Designing an antibody Fv against a ParE-like toxin

The target is a bacterial type II toxin-antitoxin system ParE-like toxin domain-containing protein: MYEIRFTGAAGKYLKKVKEKGLRKAFQSALEEISSDPYIGELKTGDLAGVYCYNVYYSQTNYELAYKIYEEDGQMAVVILAGTRENFYNELKRYMK

The starting Fv, numbered sequentially along each chain, is: VH: EVQLVQSGAEVKKPGASVKVSCKASGYTFTDYYMHWVRQAPGQGLEWIGYIKVKTGTTTYRRKFQGRVTMTADTSTSTVYMELSSLRSEDTAVYYCARGIPREPHSPFEYWGQGTLVTVSS VL: DVQVTQSPSSLSASVGDRVTITCRSSQSYSILGDPLPVSWYLHKPGKAPQLLIYETSNRASGVPDRFSGSGSGTDFTLTISSLQPEDFATYYCQQSYNGITTFGQGTKVEIK

In silico complex, binder last:
Amino acid sequence: MYEIRFTGAAGKYLKKVKEKGLRKAFQSALEEISSDPYIGELKTGDLAGVYCYNVYYSQTNYELAYKIYEEDGQMAVVILAGTRENFYNELKRYMK
Amino acid sequence: EVQLVQSGAEVKKPGASVKVSCKASGYTFTDYYMHWVRQAPGQGLEWIGYIKVKTGTTTYRRKFQGRVTMTADTSTSTVYMELSSLRSEDTAVYYCARGIPREPHSPFEYWGQGTLVTVSS
Amino acid sequence: DVQVTQSPSSLSASVGDRVTITCRSSQSYSILGDPLPVSWYLHKPGKAPQLLIYETSNRASGVPDRFSGSGSGTDFTLTISSLQPEDFATYYCQQSYNGITTFGQGTKVEIK
């Protein structure tokens, strides 16, 4: 199992998610990532080293972006969460 | 209507392996995780792990990691749990259990009837 | 992994008694910071476990209303308001965290 941690941006977004069904969908996705973080899609280019995992809920695509750390105890750090629209542009800005 | 029917009792020698089956009916098999729980004589319930049926992804309790393998056959709606390198302390009744849709830690409302596995010399 | 400890390990009681079983966990919150619930099961020899309570306080279908659950944080309670002869069994609390499920060690209830 990988420890899940959140950046300030990811934490703020997920705290604002109040709808129970969507919150459960994110929780289930985070548990899947914790069990095997390599299920996400590894990105390249400006986003090299970032994994993204799609969460589809109520006709909307959401994304979780994270990095995997194997050293000093296995963990996955969620760096951004949000809807798919503009997600990758926001992620690129955050990475700068 | 939901039913989980397990394979019959097994007697094994130490060092052998056992594979227990759990055939599901009455629901959409791929929408759920399947859990395995055992109870050794005089002991409490012990969770072994789960399989996400849709993907085959598994999570095992650390104590069983490396000795247990769970698989699913969607064509027969059957989950299997194989436990290798058996020891006498693996003597137990093994249960499959199902929770609510798409959640790996849900309450277990449906249980198989149990499969007694006896490990003796 | 979450540690779950039940108290007492066993008890004897008479028909009609109020019985209280407690469950303490090492984890209060989910990955998202939501309160973690518990479930309670009844288990009799030769039978599969039976779900009694889910999400801390909800009775499962067909469970008599003498069974109730409560609690929050790390401390949870199963109460049997008026013990019946068929309530002789071992009771387990269960919590899941981060995909790992843990049962308490069990509480054996013996009817005098």
């Amino acid at each position: 199992m990988y420890e899940i941690r959140f950046t300030g941006a990811a934490g703020k977004y997920l705290k604002k998610v109040k709808e129970k069904g969507l919150r459960k969908a994110f929780q289930s996705a985070l548990e899947e990532i914790s069990s095997d973080p390599y299920i996400g899609e590894l990105k390249t280019g400006d986003l090299a080293g970032v994994y993204c995992y799609n969460v589809y809920y109520s006709q909307t695509n959401y994304e979780l972006a994270y990095k995997i750390y194997e050293e000093d105890g296995q963990m996955a750090v969620v760096i951004l969460a949000g809807t798919r629209e503009n997600f990758y542009n926001e992620l690129k800005r955050y990475m700068k | 209507e939901v039913q989980l029917v397990q394979s019959g009792a097994e007697v094994k020698k130490p060092g052998a392996s056992v594979k227990v089956s759990c055939k599901a009916s009455g629901y959409t098999f791929t929408d759920y995780y399947m859990h395995w729980v055992r109870q050794a004589p005089g002991q409490g319930l012990e969770w072994i792990g789960y399989i996400k049926v849709k993907t085959g992804t598994t999570t095992y309790r650390r104590k069983f990691q490396g000795r247990v393998t769970m698989t699913a056959d969607t064509s027969t709606s059957t989950v299997y749990m194989e436990l290798s390198s058996l020891r006498s302390e693996d003597t137990a009744v093994y249960y499959c259990a199902r929770g609510i849709p798409r959640e790996p830690h849900s309450p277990f409302e449906y249980w198989g009837q149990g499969t007694l596995v006896t490990v003796s010399s | 992994d979450v540690q779950v400890t039940q108290s007492p390990s066993s008890l004897s009681a008479s028909v009609g008694d109020r019985v209280t079983i407690t469950c303490r966990s090492s984890q209060s919150y989910s990955i998202l910071g939501d309160p973690l619930p518990v479930s309670w099961y009844l288990h009799k020899p030769g039978k599969a476990p039976q779900l009694l309570i889910y999400e801390t306080s909800n009775r499962a279908s067909g469970v008599p209303d003498r069974f109730s659950g409560s609690g929050s944080g790390t401390d949870f309670t199963l109460t049997i308001s008026s013990l019946q002869p068929e309530d002789f069994a071992t009771y387990y609390c269960q919590q899941s965290y981060n995909g790992i499920t843990t049962f308490g060690q069990g509480t054996k209830v013996e009817i005098k």

Every structure and binding outcome here comes from prediction, and none has been measured.

Q: Heavy-chain Thr57, in CDR-H2, makes no steady contact with the target. What does p.Thr57Arg do?

A: It is predicted to strengthen binding, and the mutant becomes the running best. Arg57 rests against target Ile39, probably because its long side chain spans a gap that threonine cannot.

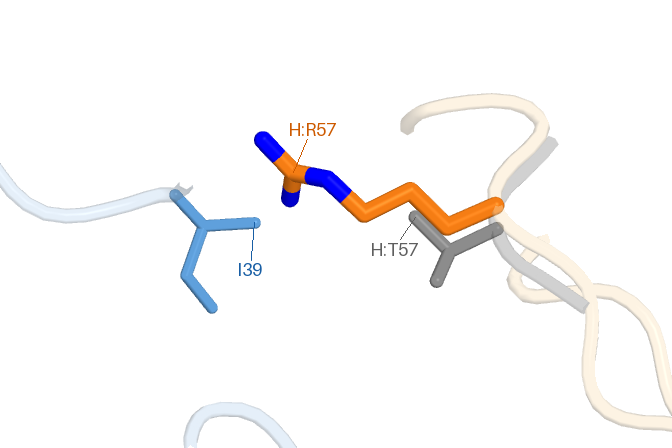
Heavy-chain p.Thr57Arg near target Ile39, with the old side chain gray, the new one orange and the target blue. Each close-up shows one of several predicted models, with close polar atoms joined by dashes; the text counts only contacts that most of the models share.

Q: Heavy-chain Glu103, in CDR-H3, lies against target Lys24. What happens when p.Glu103Gln removes its charge?

A: The replacement is predicted to be harmless, and the running best stays. Gln103 keeps the Lys24 contact and adds target Ser28, suggesting that a negative charge is dispensable here.

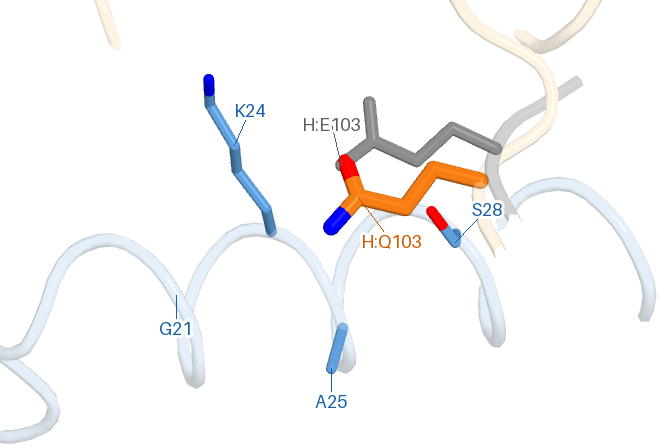
Heavy-chain p.Glu103Gln with target Gly21, Lys24, Ala25 and Ser28.

Q: Light-chain Ile31, in CDR-L1, nestles among target Ile4, Phe6, Leu30 and Glu31. How does p.Ile31Leu fare?

A: Predicted binding is about the same, so isoleucine stays. Leucine loses Phe6 but keeps the other contacts, and this largely hydrophobic patch seems to tolerate different branching.

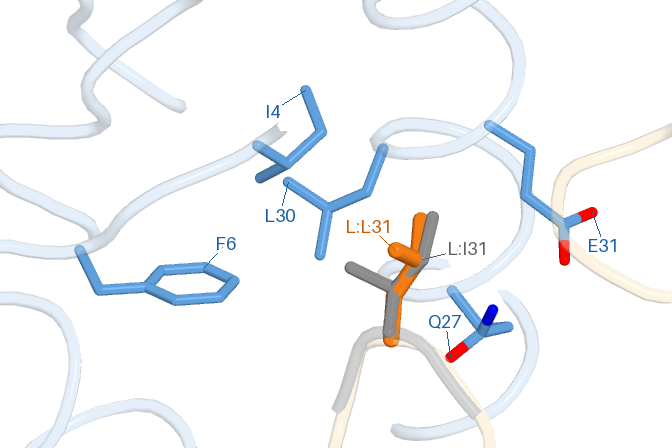
Light-chain p.Ile31Leu with target Ile4, Phe6, Leu30 and Glu31.

Q: Light-chain Ser30, in CDR-L1, hydrogen-bonds to target Gln27. What follows from p.Ser30Gly?

A: It is predicted to weaken binding and is dropped. The mutant cannot be placed reliably on the target, so the cause is uncertain. Glycine lacks serine's hydroxyl and may also loosen the loop.

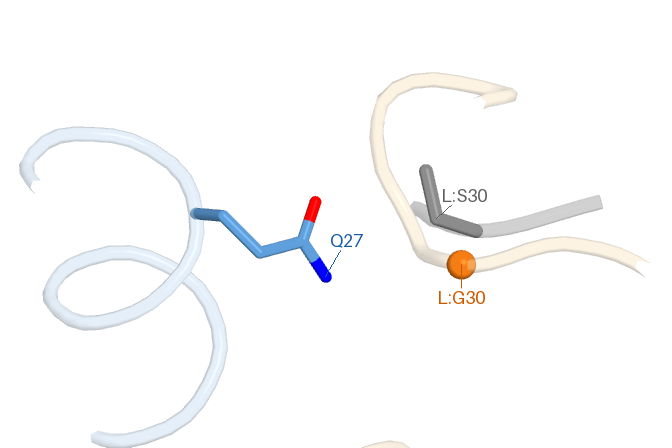
Light-chain p.Ser30Gly with target Gln27.

Q: Heavy-chain Thr58, in CDR-H2, only grazes target Ser35. Does p.Thr58Leu change anything?

A: It is computed to be neutral and is not kept. Leucine also just brushes Ser35, so its extra hydrophobic surface apparently finds little to cover.

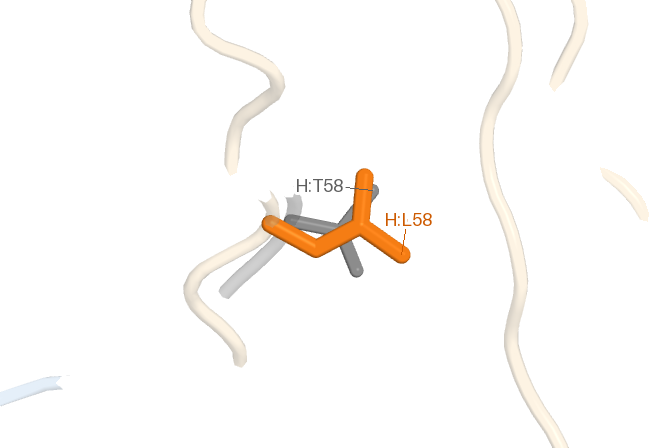
Heavy-chain p.Thr58Leu, with no target residue close enough to show.

Q: Light-chain Asn98, in CDR-L3, hydrogen-bonds to target Ser34. What is the effect of p.Asn98Lys?

A: It is predicted to be harmless, and asparagine stays. Lysine trades the hydrogen bond for contact with target Met1, while heavy-chain Tyr33 gains packing against target Glu32. The gains and the loss may cancel.

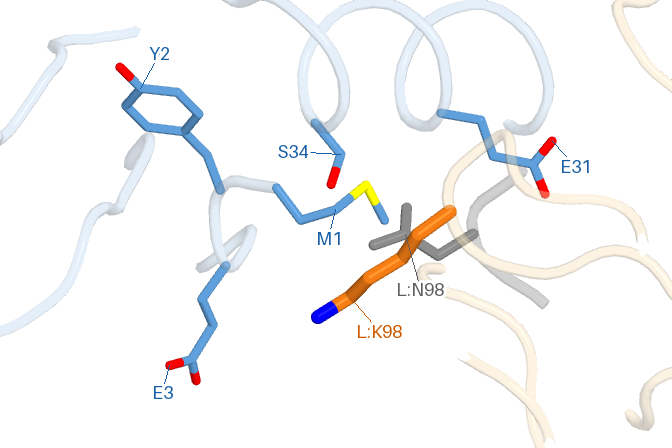
Light-chain p.Asn98Lys with target Met1, Glu31 and Ser34.

Q: Heavy-chain Arg102, in CDR-H3, has only a glancing contact with target Ser28. What comes of p.Arg102Tyr?

A: It is predicted to diminish binding sharply, so arginine stays. No dependable binding arrangement emerges, and the faint original contact does not explain so large a loss. Arginine may support the loop's shape or supply a useful charge.

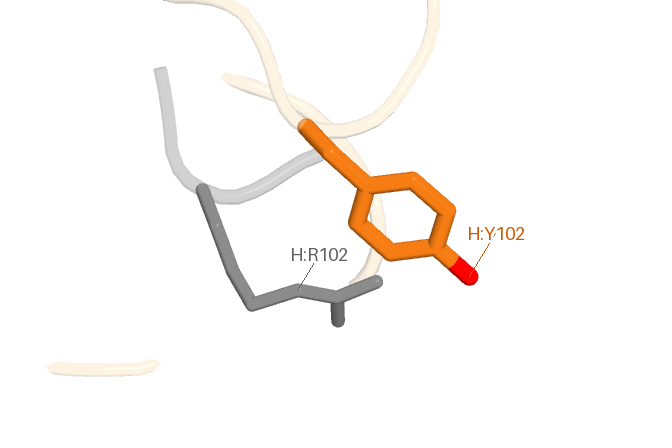
Heavy-chain p.Arg102Tyr, with no target residue near enough to draw.

Q: Light-chain Gly99, in CDR-L3, sits at the edge of contact with target Glu31. What if p.Gly99His gives it a side chain?

A: The mutant is computed to be unfavorable and is set aside. His99 hydrogen-bonds to the backbone of target Glu31 and Glu32 and presses against both, as well as Ser35. However, heavy-chain Thr59 loses its hydrogen bond to target Ser35, and heavy-chain Glu103 loses its packing against target Lys24. The ring may win its contacts by disturbing the wider fit.

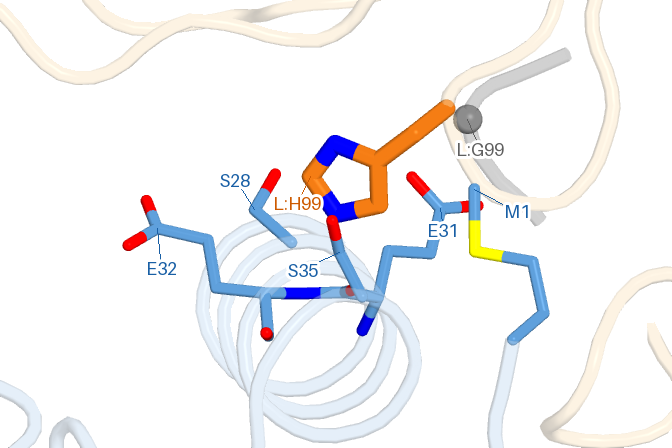
Light-chain p.Gly99His with target Glu31, Glu32 and Ser35.

Q: Heavy-chain Arg57 leans on target Ile39 in the running best. How does p.Arg57Trp compare?

A: It is predicted to be very harmful, and arginine remains. The complex is too uncertain to read contacts from. Since arginine outdoes both threonine and tryptophan, size alone seems insufficient, and flexible reach or a positive charge near target Asp36 may matter.

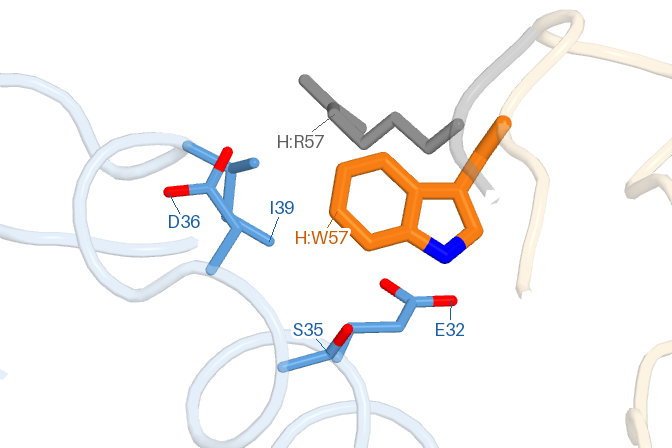
Heavy-chain p.Arg57Trp with target Glu32, Ser35, Asp36 and Ile39.

Q: Light-chain Thr101, in CDR-L3, has no lasting contact with the target. What does p.Thr101Trp bring?

A: Predicted binding hardly moves, and threonine stays. Tryptophan does not engage the target either. Heavy-chain Glu103 gains a salt bridge to target Lys24, and heavy-chain Pro104 meets target Lys24 and Gln27, but heavy-chain Tyr33 loses its hydrogen bond to target Glu32. These indirect shifts appear to balance.

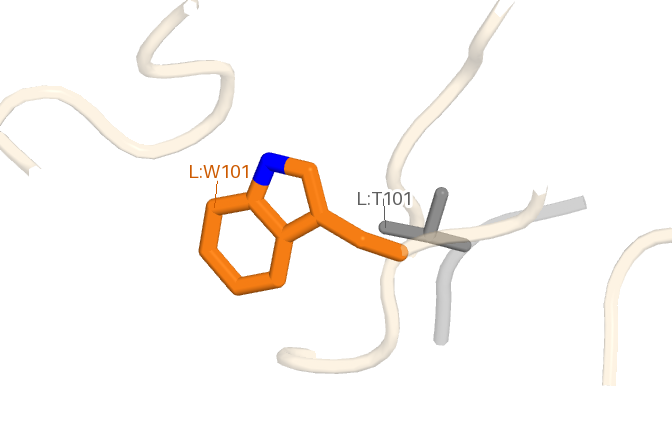
Light-chain p.Thr101Trp, with no target residue close enough to show.

Q: Heavy-chain Pro104, in CDR-H3, sits against Ser28 on a target helix. What happens with p.Pro104Leu?

A: It is predicted to boost binding and joins Arg57 in the running best. Leu104 keeps the Ser28 contact and adds a backbone hydrogen bond to it, plausibly because replacing proline frees the backbone and supplies an amide hydrogen. Heavy-chain Lys52 gains a hydrogen bond to target Tyr53, and heavy-chain Glu103 a salt bridge to target Lys24. Light-chain Ile31 exchanges target Phe6 for Gln27.

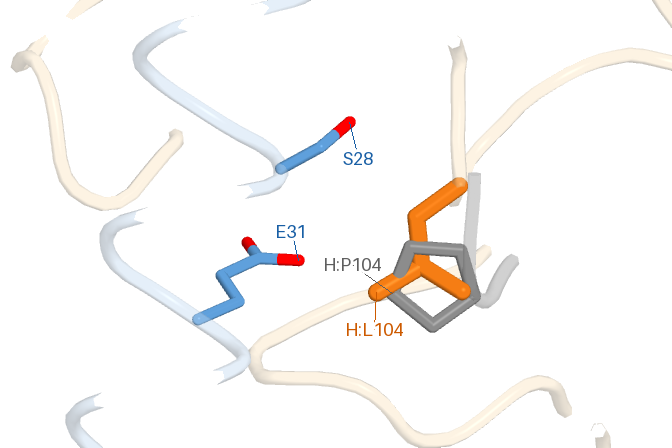
Heavy-chain p.Pro104Leu with target Ser28 and Glu31.

Q: Heavy-chain Tyr50, in CDR-H2, just reaches target Glu32. What results when p.Tyr50Phe removes its hydroxyl?

A: The replacement is predicted to be harmful and is discarded. Phe50 has no steady target contact. Packing is lost between heavy-chain Lys52 and target Glu32, and between light-chain Ile31 and target Gln27. Light-chain Gly99 loses a backbone hydrogen bond to target Glu31, although light-chain Ser30 regains its bond to target Gln27. The hydroxyl may help organize this polar region.

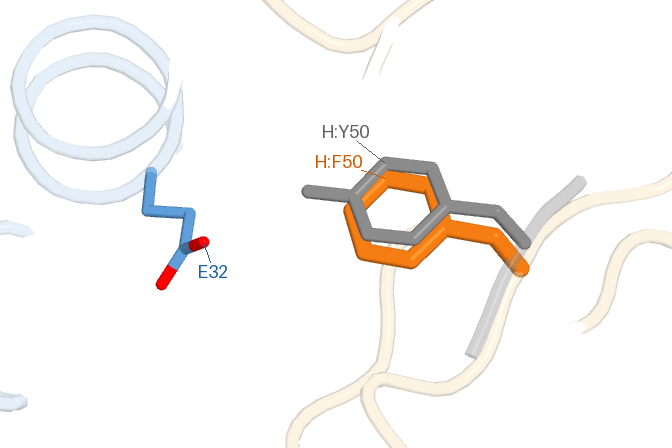
Heavy-chain p.Tyr50Phe with target Glu32.

Q: Heavy-chain Glu103 now both lies along target Lys24 and forms a salt bridge with it. How does p.Glu103Tyr fare?

A: It is predicted to be helpful and is carried into the running best. Tyr103 gives up the salt bridge but stays against Lys24. Heavy-chain Ile100 now meets that lysine too, and heavy-chain Arg102 reaches target Tyr57. Lysine has a long hydrocarbon stem, and covering it may matter more here than pairing with its charge, which fits the neutral glutamine result.

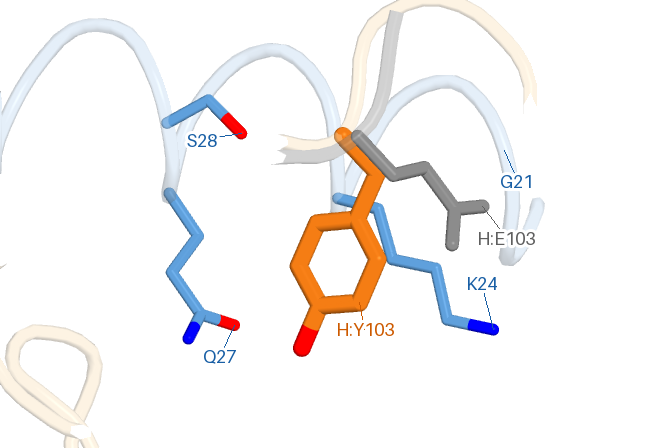
Heavy-chain p.Glu103Tyr with target Gly21, Lys24, Gln27 and Ser28.

Q: Light-chain Asn98 now touches target Met1 and hydrogen-bonds to target Ser34 and, through its own backbone, to target Glu31. What does p.Asn98Lys do in this setting?

A: This time it is predicted to weaken binding, so asparagine stays. Lysine keeps only the backbone bond, and light-chain Ile31 loses target Gln27. Earlier, a new Met1 contact may have offset the lost Ser34 bond, whereas now both go. A replacement's effect can depend on the rest of the design.

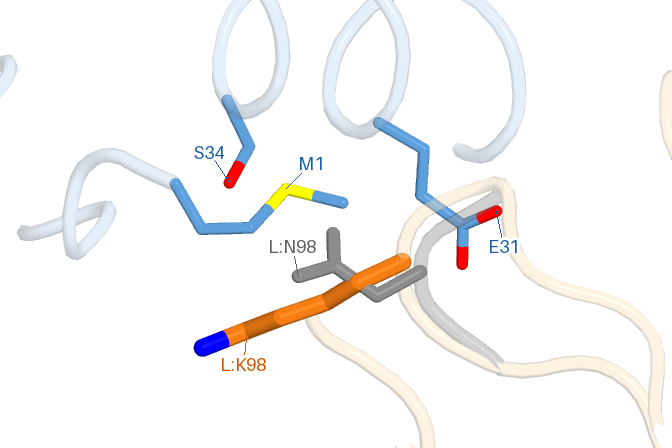
Light-chain p.Asn98Lys beside target Met1, Glu31 and Ser34.

Q: Light-chain Ile31 now contacts target Ile4, Gln27, Leu30 and Glu31. What if p.Ile31Val shortens it?

A: The replacement is predicted to be harmless, and the running best is unchanged. Valine loses only Glu31. As with leucine, an aliphatic side chain that reaches target Ile4 and Leu30 seems sufficient.

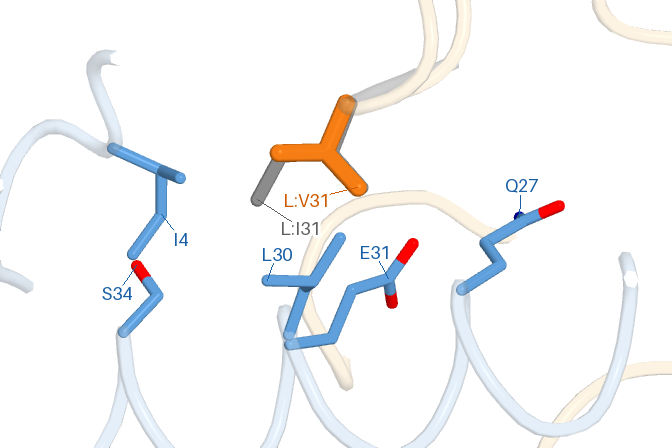
Light-chain p.Ile31Val with target Ile4, Gln27, Leu30 and Glu31.

Q: Heavy-chain Tyr103 rests against target Lys24. What is the effect of p.Tyr103Trp?

A: It is computed to be unfavorable, and tyrosine stays. Trp103 still meets Lys24, but heavy-chain Ile100 loses that lysine and heavy-chain Arg102 loses target Tyr57. The larger ring probably shifts the surrounding loop.

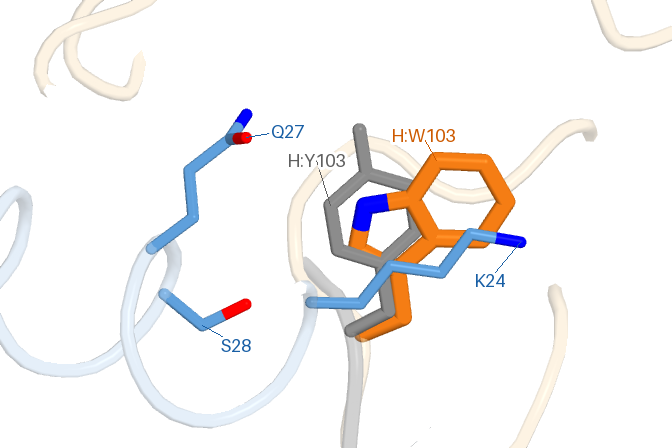
Heavy-chain p.Tyr103Trp with target Lys24, Gln27 and Ser28.

The overall best carries heavy-chain p.Thr57Arg/p.Glu103Tyr/p.Pro104Leu and an unchanged light chain. It is predicted to bind far better than the start, with moderate confidence in the modelled interface. Its sequence is: VH: EVQLVQSGAEVKKPGASVKVSCKASGYTFTDYYMHWVRQAPGQGLEWIGYIKVKTGRTTYRRKFQGRVTMTADTSTSTVYMELSSLRSEDTAVYYCARGIPRYLHSPFEYWGQGTLVTVSS VL: DVQVTQSPSSLSASVGDRVTITCRSSQSYSILGDPLPVSWYLHKPGKAPQLLIYETSNRASGVPDRFSGSGSGTDFTLTISSLQPEDFATYYCQQSYNGITTFGQGTKVEIK

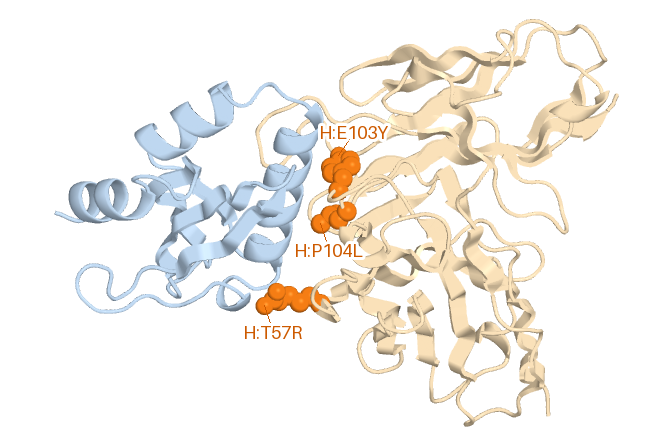
The whole final complex, with the target pale blue, the binder pale orange and the side chains that differ from the start as orange spheres.

The predictions favor a binder that covers the target's helical surface from Arg23 to Ser35. In CDR-H3, they favor heavy-chain Tyr103 and Ile100 against target Lys24, and heavy-chain Leu104 with its backbone free to bond to target Ser28. Long, flexible heavy-chain arginines at 57 and 102 reach target Ile39 and Tyr57. Polar partners meet the target's acids, with heavy-chain His105 at Glu31 and heavy-chain Tyr33 and Lys52 at Glu32.

Light-chain positions 31 and 32 supply aliphatic side chains around target Leu30, and isoleucine, leucine and valine serve about equally at 31. Light-chain Asp34 and Glu55 form salt bridges with target Arg23 and Lys24, respectively, while light-chain Asn98 offers a compact polar partner for target Ser34.

The predictions disfavor tryptophan at heavy-chain 57 or 103, tyrosine at heavy-chain 102, and removing the hydroxyl of heavy-chain Tyr50. In the light chain, they argue against glycine at 30, histidine in place of Gly99 and, in the final setting, lysine at 98.